Designing a minibinder against NusA

The target is transcription elongation factor NusA from a Nitrososphaeria archaeon, possibly a single domain of the protein.

Target sequence: MRTPVCQFDLKSGVLCPKCEAKLRENIVSELDIKIMAALLDEEKNFIFLQKSEYIKSIELYGVIYIFIKIEEDVSQTQLSLLETRLEAKSKRKVRLFKDSDNFNEFIGSLISPARLVSITKIWLPDGTEELGLLIDSKSKMNITPDVLTEIVRLLKGKTIRTRFVSR

Starting binder, 84 residues: GAEKRIKQFQQQLKEYQKAKIKNDDEILKALKKLKLSAKDAKKLYKSIRNQKSSEETDEQLQELKMIIVAINTAIISLENKLAQ

Backbone model:
């Protein structure tokens, strides 16, 4: 597993000055360090973590949302098992999502089993740009629109508005 | 001093590695000792880190970090055995 903090620091629980600087500069959070250490503990139980990259964890409304880039095909069953183990360690509800550099794939992962229909650019009167997401809600999203909006803002630096169609 | 305490942690790890732990009661006793040692080793690490940097303190910090990783690895190994 590739991590933005030295694995030796994560395994020991004591950070070197370089990794402590990343924490002070908000490049990583205390939550990130805790989650990365827990993921490293599970690496031998979940082989797909070996080739993964840790991206970020975000806590929203009592739930920890964990984002990793996974190169291998991973079943929903394996992801759910890992979520259960992380919940046991953290005593918090955990949701694990695949991150992607492709924005459409990232959104698709977050809103599954709902489907992304289209993305449009929206220009506000003050000249700022937002993205309008049209989502087919025939299948219900597993996260709320508020959570989706906040995750996209925090991870991708983008402001979105959601609209729903049902057929 | 610090060097004597570091040697004590190393000896404890050596004793753990030689121990033949056979049942859940022995696992729980070893876990209790290892968790206390991890706590104490991290406390010593932070104490030495707050001193003026020197070649000696840098070597002690590196050695302690290796010791803490070994203790945490032993804890994880024993916890996995309890889950079986």
């Amino acid at each position: 597993m590739r991590t933005p903090v030295c694995q030796f620091d994560l395994k020991s629980g004591v950070l070197c000055p370089k990794c402590e600087a990343k924490l002070r500069e908000n490049i990583v959070s205390e939550l990130d360090i805790k989650i990365m250490a827990a993921l490293l503990d599970e690496e031998k139980n979940f082989i797909f973590l070996q080739k993964s990259e840790y991206i970020k964890s975000i806590e929203l409304y009592g739930v920890i949302y964990i984002f990793i880039k996974i190169e291998e095909d991973v079943s929903q069953t394996q992801l759910s098992l890992l979520e259960t183990r992380l919940e046991a360690k953290s005593k918090r509800k955990v949701r694990l999502f695949k991150d992607s550099d492709n924005f459409n794939e990232f959104i698709g992962s977050l809103i599954s089993p709902a489907r992304l229909v289209s993305i449009t650019k929206i220009w506000l009167p003050d000249g700022t740009e937002e993205l309008g997401l049209l989502i087919d809600s025939k299948s219900k999203m597993n996260i709320t629109p508020d959570v989706l909006t906040e995750i996209v803002r925090l991870l991708k630096g983008k402001t979105i508005r959601t609209r729903f169609v049902s057929r | 001093g610090a060097e004597k305490r570091i040697k004590q942690f190393q000896q404890q790890l050596k004793e753990y590695q030689k121990a033949k732990i056979k049942n859940d009661d022995e696992i729980l006793k070893a876990l209790k000792k290892l968790k206390l040692s991890a706590k104490d080793a991290k406390k010593l690490y932070k104490s030495i880190r707050n001193q003026k940097s020197s070649e000696e303190t840098d070597e002690q910090l590196q050695e302690l970090k290796m010791i803490i990783v070994a203790i945490n690895t032993a804890i994880i190994s024993l916890e996995n055995k309890l889950a079986q």

All structures and binding effects described here are computer predictions, not measurements.

1. If the starting binder is given R49K/I76Q, would you expect stronger or weaker binding? Weaker, by prediction. In the starting design, R49 on helix 2 forms a salt bridge with the target's E20, and I76 on helix 3 rests against the target's D41. Lysine keeps the charge with less reach, and glutamine makes position 76 polar. The variant cannot be placed reliably on the target, and either change could be responsible. The starting design remains the reference, meaning the best design so far.

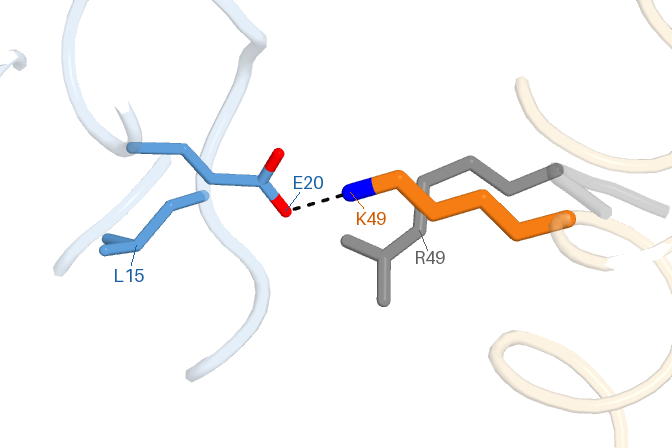
R49K near the target's L15 and E20, with the old side chain gray, the new one orange and target residues blue, as in all the close-ups. Throughout, dashed lines are the polar contacts of just the one model drawn; the text counts only contacts that most of the models share.

2. Were the binder to carry Y45K/I76A, how would it fare against the reference? Likely worse. The ring of Y45, on helix 2, lies against V14 in a target loop. Lysine replaces that broad surface with a flexible, charged chain, while alanine shortens the side chain facing the target's D41. Lost packing at either site could explain the result, but the variant's position is too uncertain to tell. Neither change is kept.

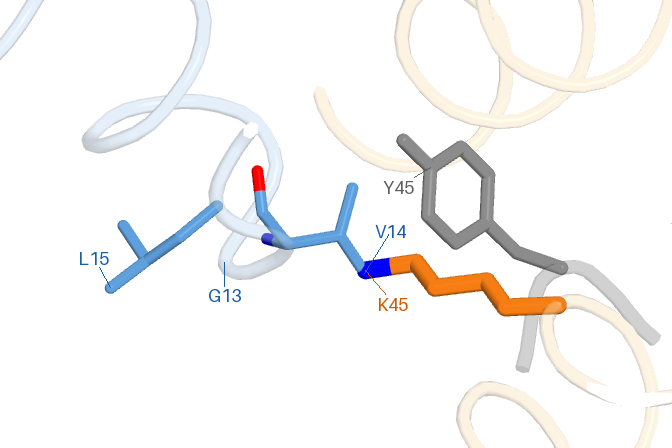
Y45K beside the target's G13, V14 and L15, with the variant laid onto the earlier design's pose.

3. Is N80D/A83M favourable for binding the target? Yes, it is predicted to be, and it becomes the reference. On helix 3, N80 only grazes the target's K44 and R85, whereas D80 forms salt bridges with both. A83 has no steady contact, and M83 merely brushes R85. A negative charge between these basic side chains is the likelier source of the gain, although the changes are not tested separately.

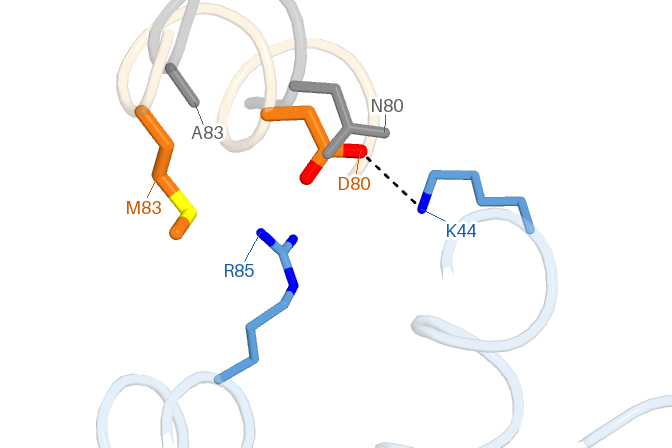
N80D/A83M with the target's K44 and R85.

4. Does Y45D/R49M loosen the binder's hold on the target? Yes, the predicted hold is greatly reduced. In the reference, Y45 covers the target's V14, while R49 both pairs with E20 and donates a hydrogen bond to the backbone of L15. Aspartate is a poor partner for a hydrophobic valine, and methionine can make neither of arginine's polar interactions. No dependable binding arrangement emerges, and the reference stands.

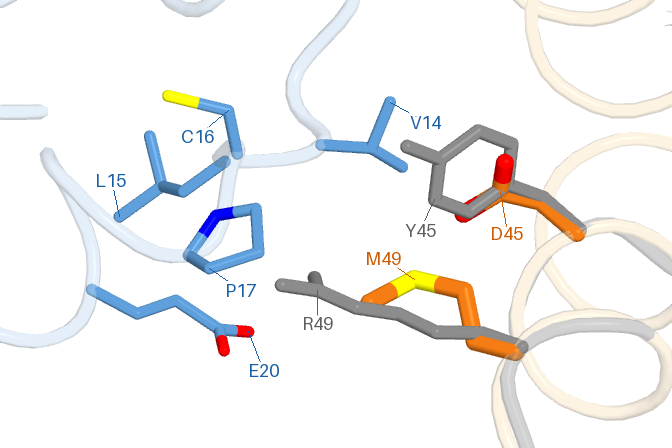
Y45D/R49M laid onto the earlier design's pose, near the target's V14, L15 and E20.

5. Would K65M/M83R make a stronger or a weaker binder? A much weaker one is predicted, so the pair is dropped. K65, on helix 3, lies along the target's F8, D9, S12 and V14, and its charged tip pairs with D9. Methionine might preserve some packing but cannot form the salt bridge. Arginine at 83 also puts a positive charge near the target's R85. Both are plausible costs, though the model finds no convincing placement in which to check them.

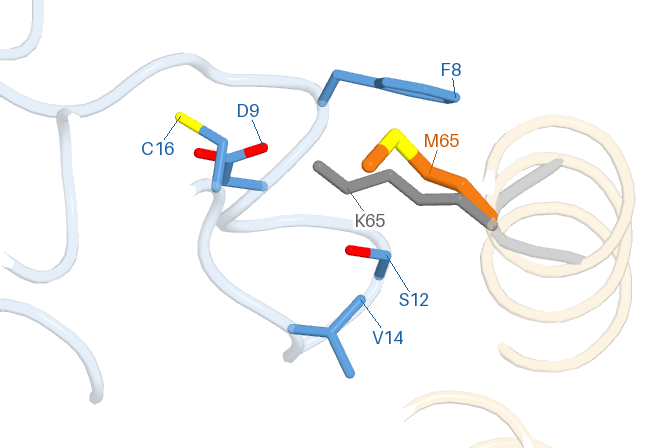
K65M among the target's F8, D9, S12 and V14, with the variant laid onto the earlier design's pose.

6. How would a binder carrying only N72T compare with the reference? It would likely be far worse. N72, on helix 3, makes a hydrogen bond to the backbone of the target's K11. Threonine is also polar, but it is shorter and branches close to the helix, so it probably cannot reach the same partner. This change alone leaves the model unsure how the proteins meet, which suggests that the position is important. N72 stays.

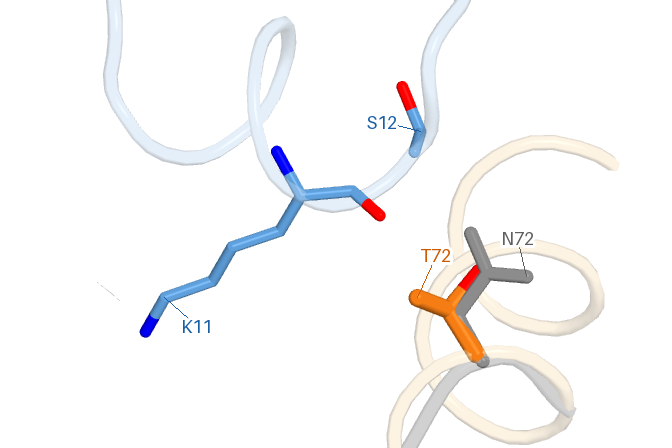
N72T laid onto the earlier design's pose, beside the target's K11 and S12.

7. Could K42H/R49Q be called a favourable change? No, it is predicted to be strongly unfavourable and is discarded. K42, on helix 2, skims the target's S12, G13 and V14, and histidine puts a stiffer ring there. Glutamine at 49 can still donate hydrogen bonds, but it lacks the charge for the target's E20 and may fall short of the L15 backbone. With no trustworthy model of the complex, the loss cannot be divided between the changes.

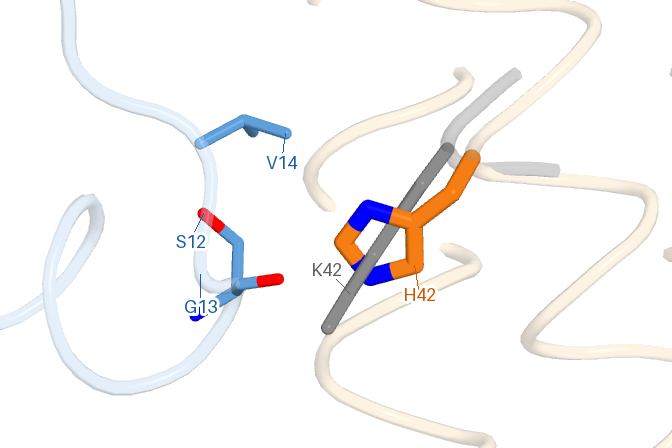
K42H next to the target's S12, G13 and V14.

8. Does Y45F/R49K reduce how well the binder holds on? Yes, the computed hold is reduced, and the reference is unchanged. Both changes are conservative: phenylalanine keeps a ring for the target's V14, and lysine keeps a charge for E20. Even so, the bound arrangement becomes uncertain. Arginine's longer, forked end may be needed to engage E20 and the L15 backbone together, or tyrosine's hydroxyl may matter in a way the contacts do not show.

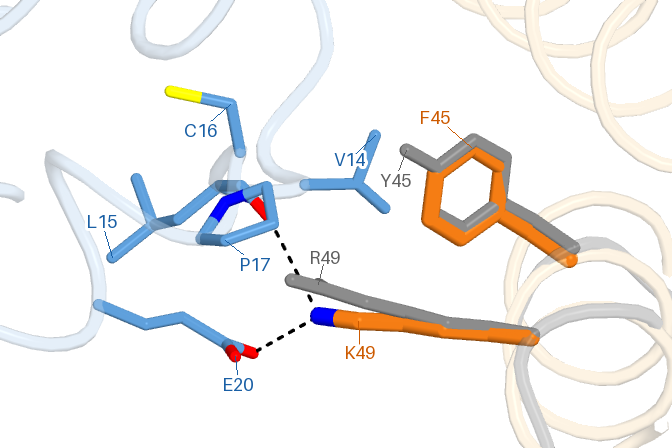
Y45F/R49K near the target's V14, L15 and E20.

9. With Y45Q/N72Q, should we expect a stronger or weaker binder? Far weaker, according to the prediction, so neither change is retained. Glutamine at 45 removes the ring that meets the target's V14. At 72 it keeps asparagine's amide but adds a carbon, which may misalign the hydrogen bond to the target's K11 backbone. The variant has no reliable placement. Together with N72T, this hints at a precise fit at 72, though Y45Q could account for the loss here.

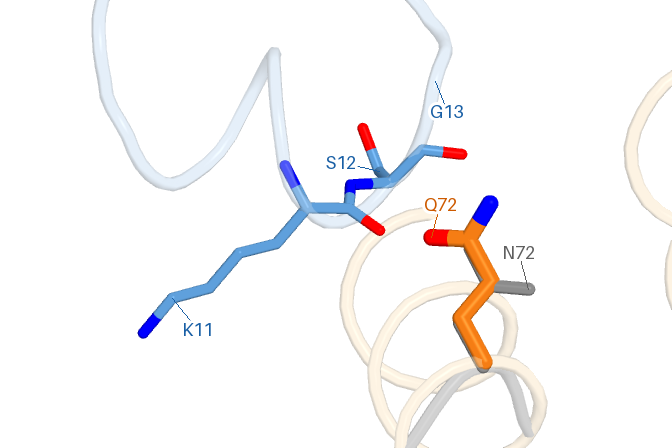
N72Q beside the target's K11, S12 and G13, with the variant laid onto the earlier design's pose.

10. Were the binder to carry A38V/Q62Y, how would it fare? Likely better than the reference, which it now replaces. Q62, on helix 3, hardly reaches the target's F8, but Y62 packs against it. Position 38, on helix 2, has no lasting target contact as either residue, although nearby K42 now settles against the target's G13. Covering a phenylalanine with another aromatic ring is the most direct explanation, but an indirect contribution from V38 is possible.

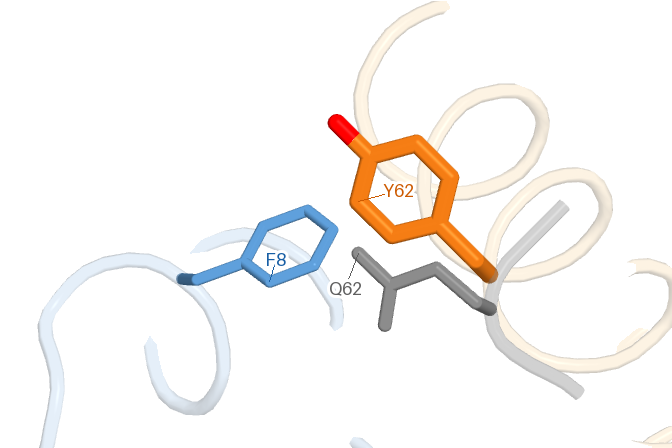
Q62Y with the target's F8.

11. Is K65E/V69L a favourable change for binding? No, the prediction is strongly unfavourable, and both original residues stay. Glutamate at 65 turns a salt bridge with the target's D9 into a likely repulsion. V69, a turn further along helix 3, nestles against the target's F8, K11 and S12, where a larger leucine may not fit. The complex is too poorly defined to confirm either explanation.

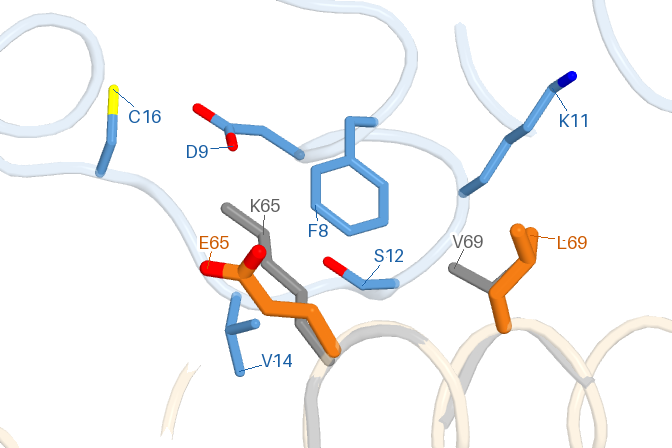
K65E/V69L laid onto the earlier design's pose, among the target's F8, D9, K11, S12 and V14.

12. Does R49I/D80E weaken the binder's grip? Yes, the modelled grip is weaker, and the pair is set aside. I49 finds a hydrophobic contact with the target's P17 but gives up arginine's bonds to E20 and the L15 backbone. E80 keeps the salt bridge to the target's K44 and loses the one to R85. The binder's K65 also stops packing against S12. The new contact apparently cannot repay these losses, and the right charge at 80 does not guarantee the same partners.

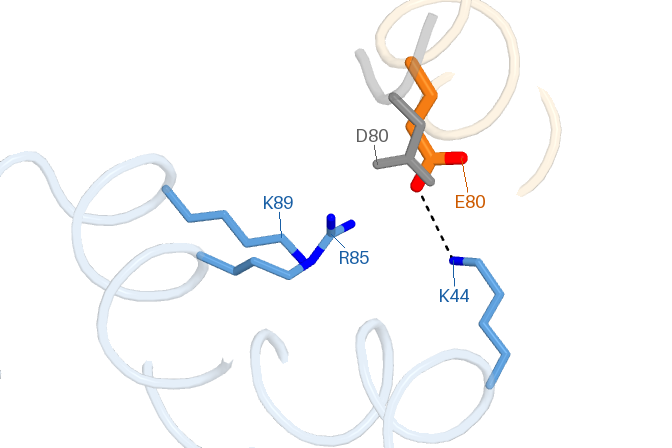
D80E with the target's K44, R85 and K89.

13. If I76S is made alone, is the binder stronger or weaker? Stronger, as predicted, and it becomes the reference. I76 presses a hydrocarbon side chain against the target's charged D41, whereas S76 makes hydrogen bonds to both D41 and K44. A small hydroxyl that can donate and accept seems to suit this patch. Glutamine and alanine appeared here in poorer variants, but each came with another change and before D80 was present, so neither is a clean comparison.

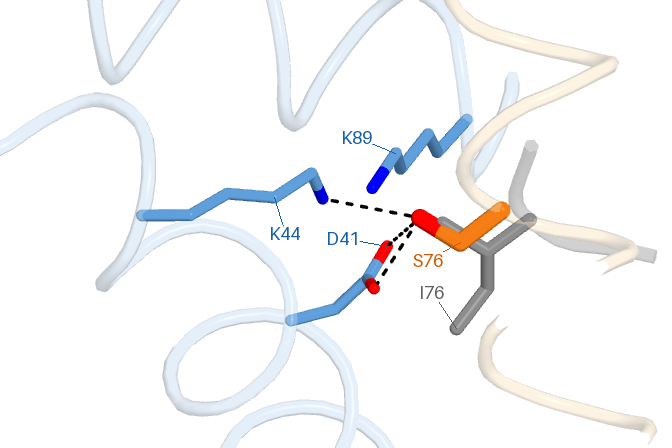
I76S with the target's D41, K44 and K89.

14. How would D25R/I68L fare relative to the reference? Likely better, and both changes are carried forward. On helix 3, I68 rests on the target's S12, while L68 reaches V14 as well. The binder's N72 also gains a hydrogen bond to the backbone of S12. Position 25, on helix 2, makes no steady contact before or after. Leucine's shape probably gives a closer fit, though the charge reversal at 25 could act indirectly.

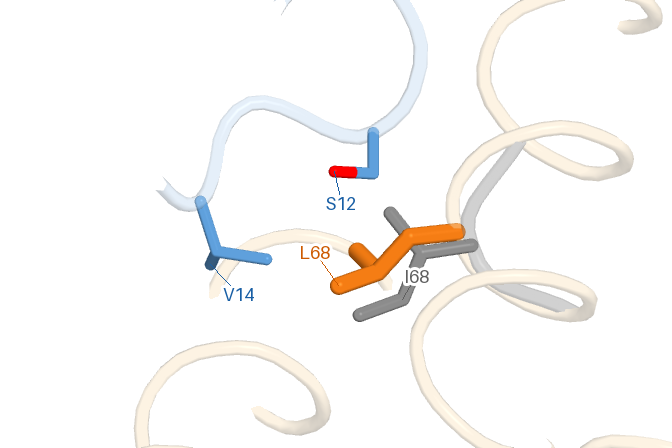
I68L against the target's S12 and V14.

15. Is N50A favourable for binding the target? It is predicted to be neutral, so the reference keeps N50. Although it follows R49 on helix 2, neither asparagine nor alanine at this position has a persistent contact with the target. Removing the amide therefore seems to cost nothing and to offer nothing.

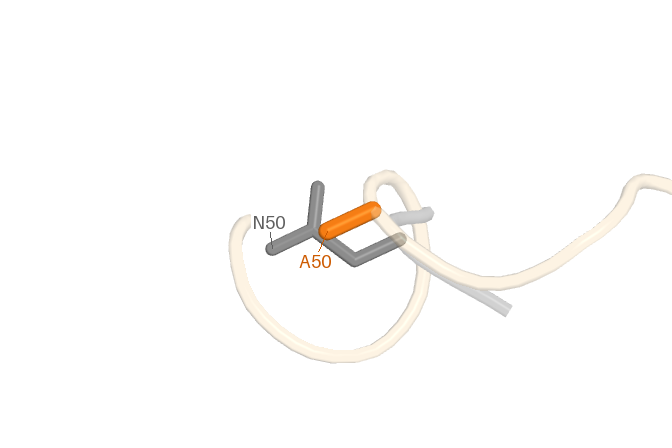
N50A, with no target residue close enough to be drawn.

16. Does I21L/S77D reduce the binder's hold on the target? No, the predicted hold is about the same, and the pair is not adopted. Position 21, in a binder loop, stays clear of the target. On helix 3, S77 has no regular partner, while D77 forms a salt bridge with the target's K44. The contacts do not explain why this brings no gain; perhaps K44, already engaged by S76 and D80 in the reference, has little more to give.

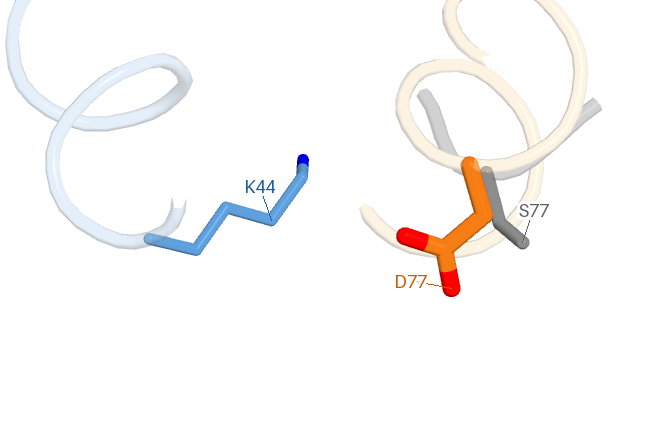
S77D with the target's K44.

The best design overall comes from trial 14 and carries D25R/A38V/Q62Y/I68L/I76S/N80D/A83M. It is predicted to bind far better than the starting design, with a confidently modelled interface.

Final binder: GAEKRIKQFQQQLKEYQKAKIKNDREILKALKKLKLSVKDAKKLYKSIRNQKSSEETDEQLYELKMILVAINTAISSLEDKLMQ

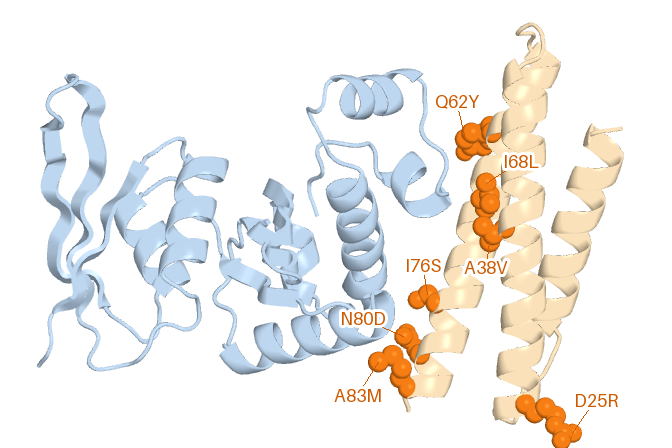
The whole final complex, with the target pale blue, the binder pale orange and the side chains that differ from the start shown as orange spheres.

The predictions favour a binder that covers the target's F8 and V14 with hydrophobic surface. On helix 3, aromatic Y62 joins M66 and compact V69 against F8, L68 meets S12 and V14, and K65 lies across this patch while pairing with D9. From helix 2, Y45 and K42 pack against the loop around V14.

Around that patch, the predictions favour polar side chains of particular length and charge: arginine at 49 for the target's E20 and L15 backbone, asparagine at 72 for the K11 and S12 backbone, serine at 76 for D41 and K44, and aspartate at 80 for K44 and R85. The evidence is cleanest at 72 and 76, where single changes were tried.

The predictions argue against threonine at 72, a return to isoleucine at 76 and, less directly because the changes came in pairs, replacing Y45 or R49, removing the positive charge at 65, enlarging V69 or lengthening D80. Trimming N50 or adding another acid near the target's K44 shows no predicted benefit.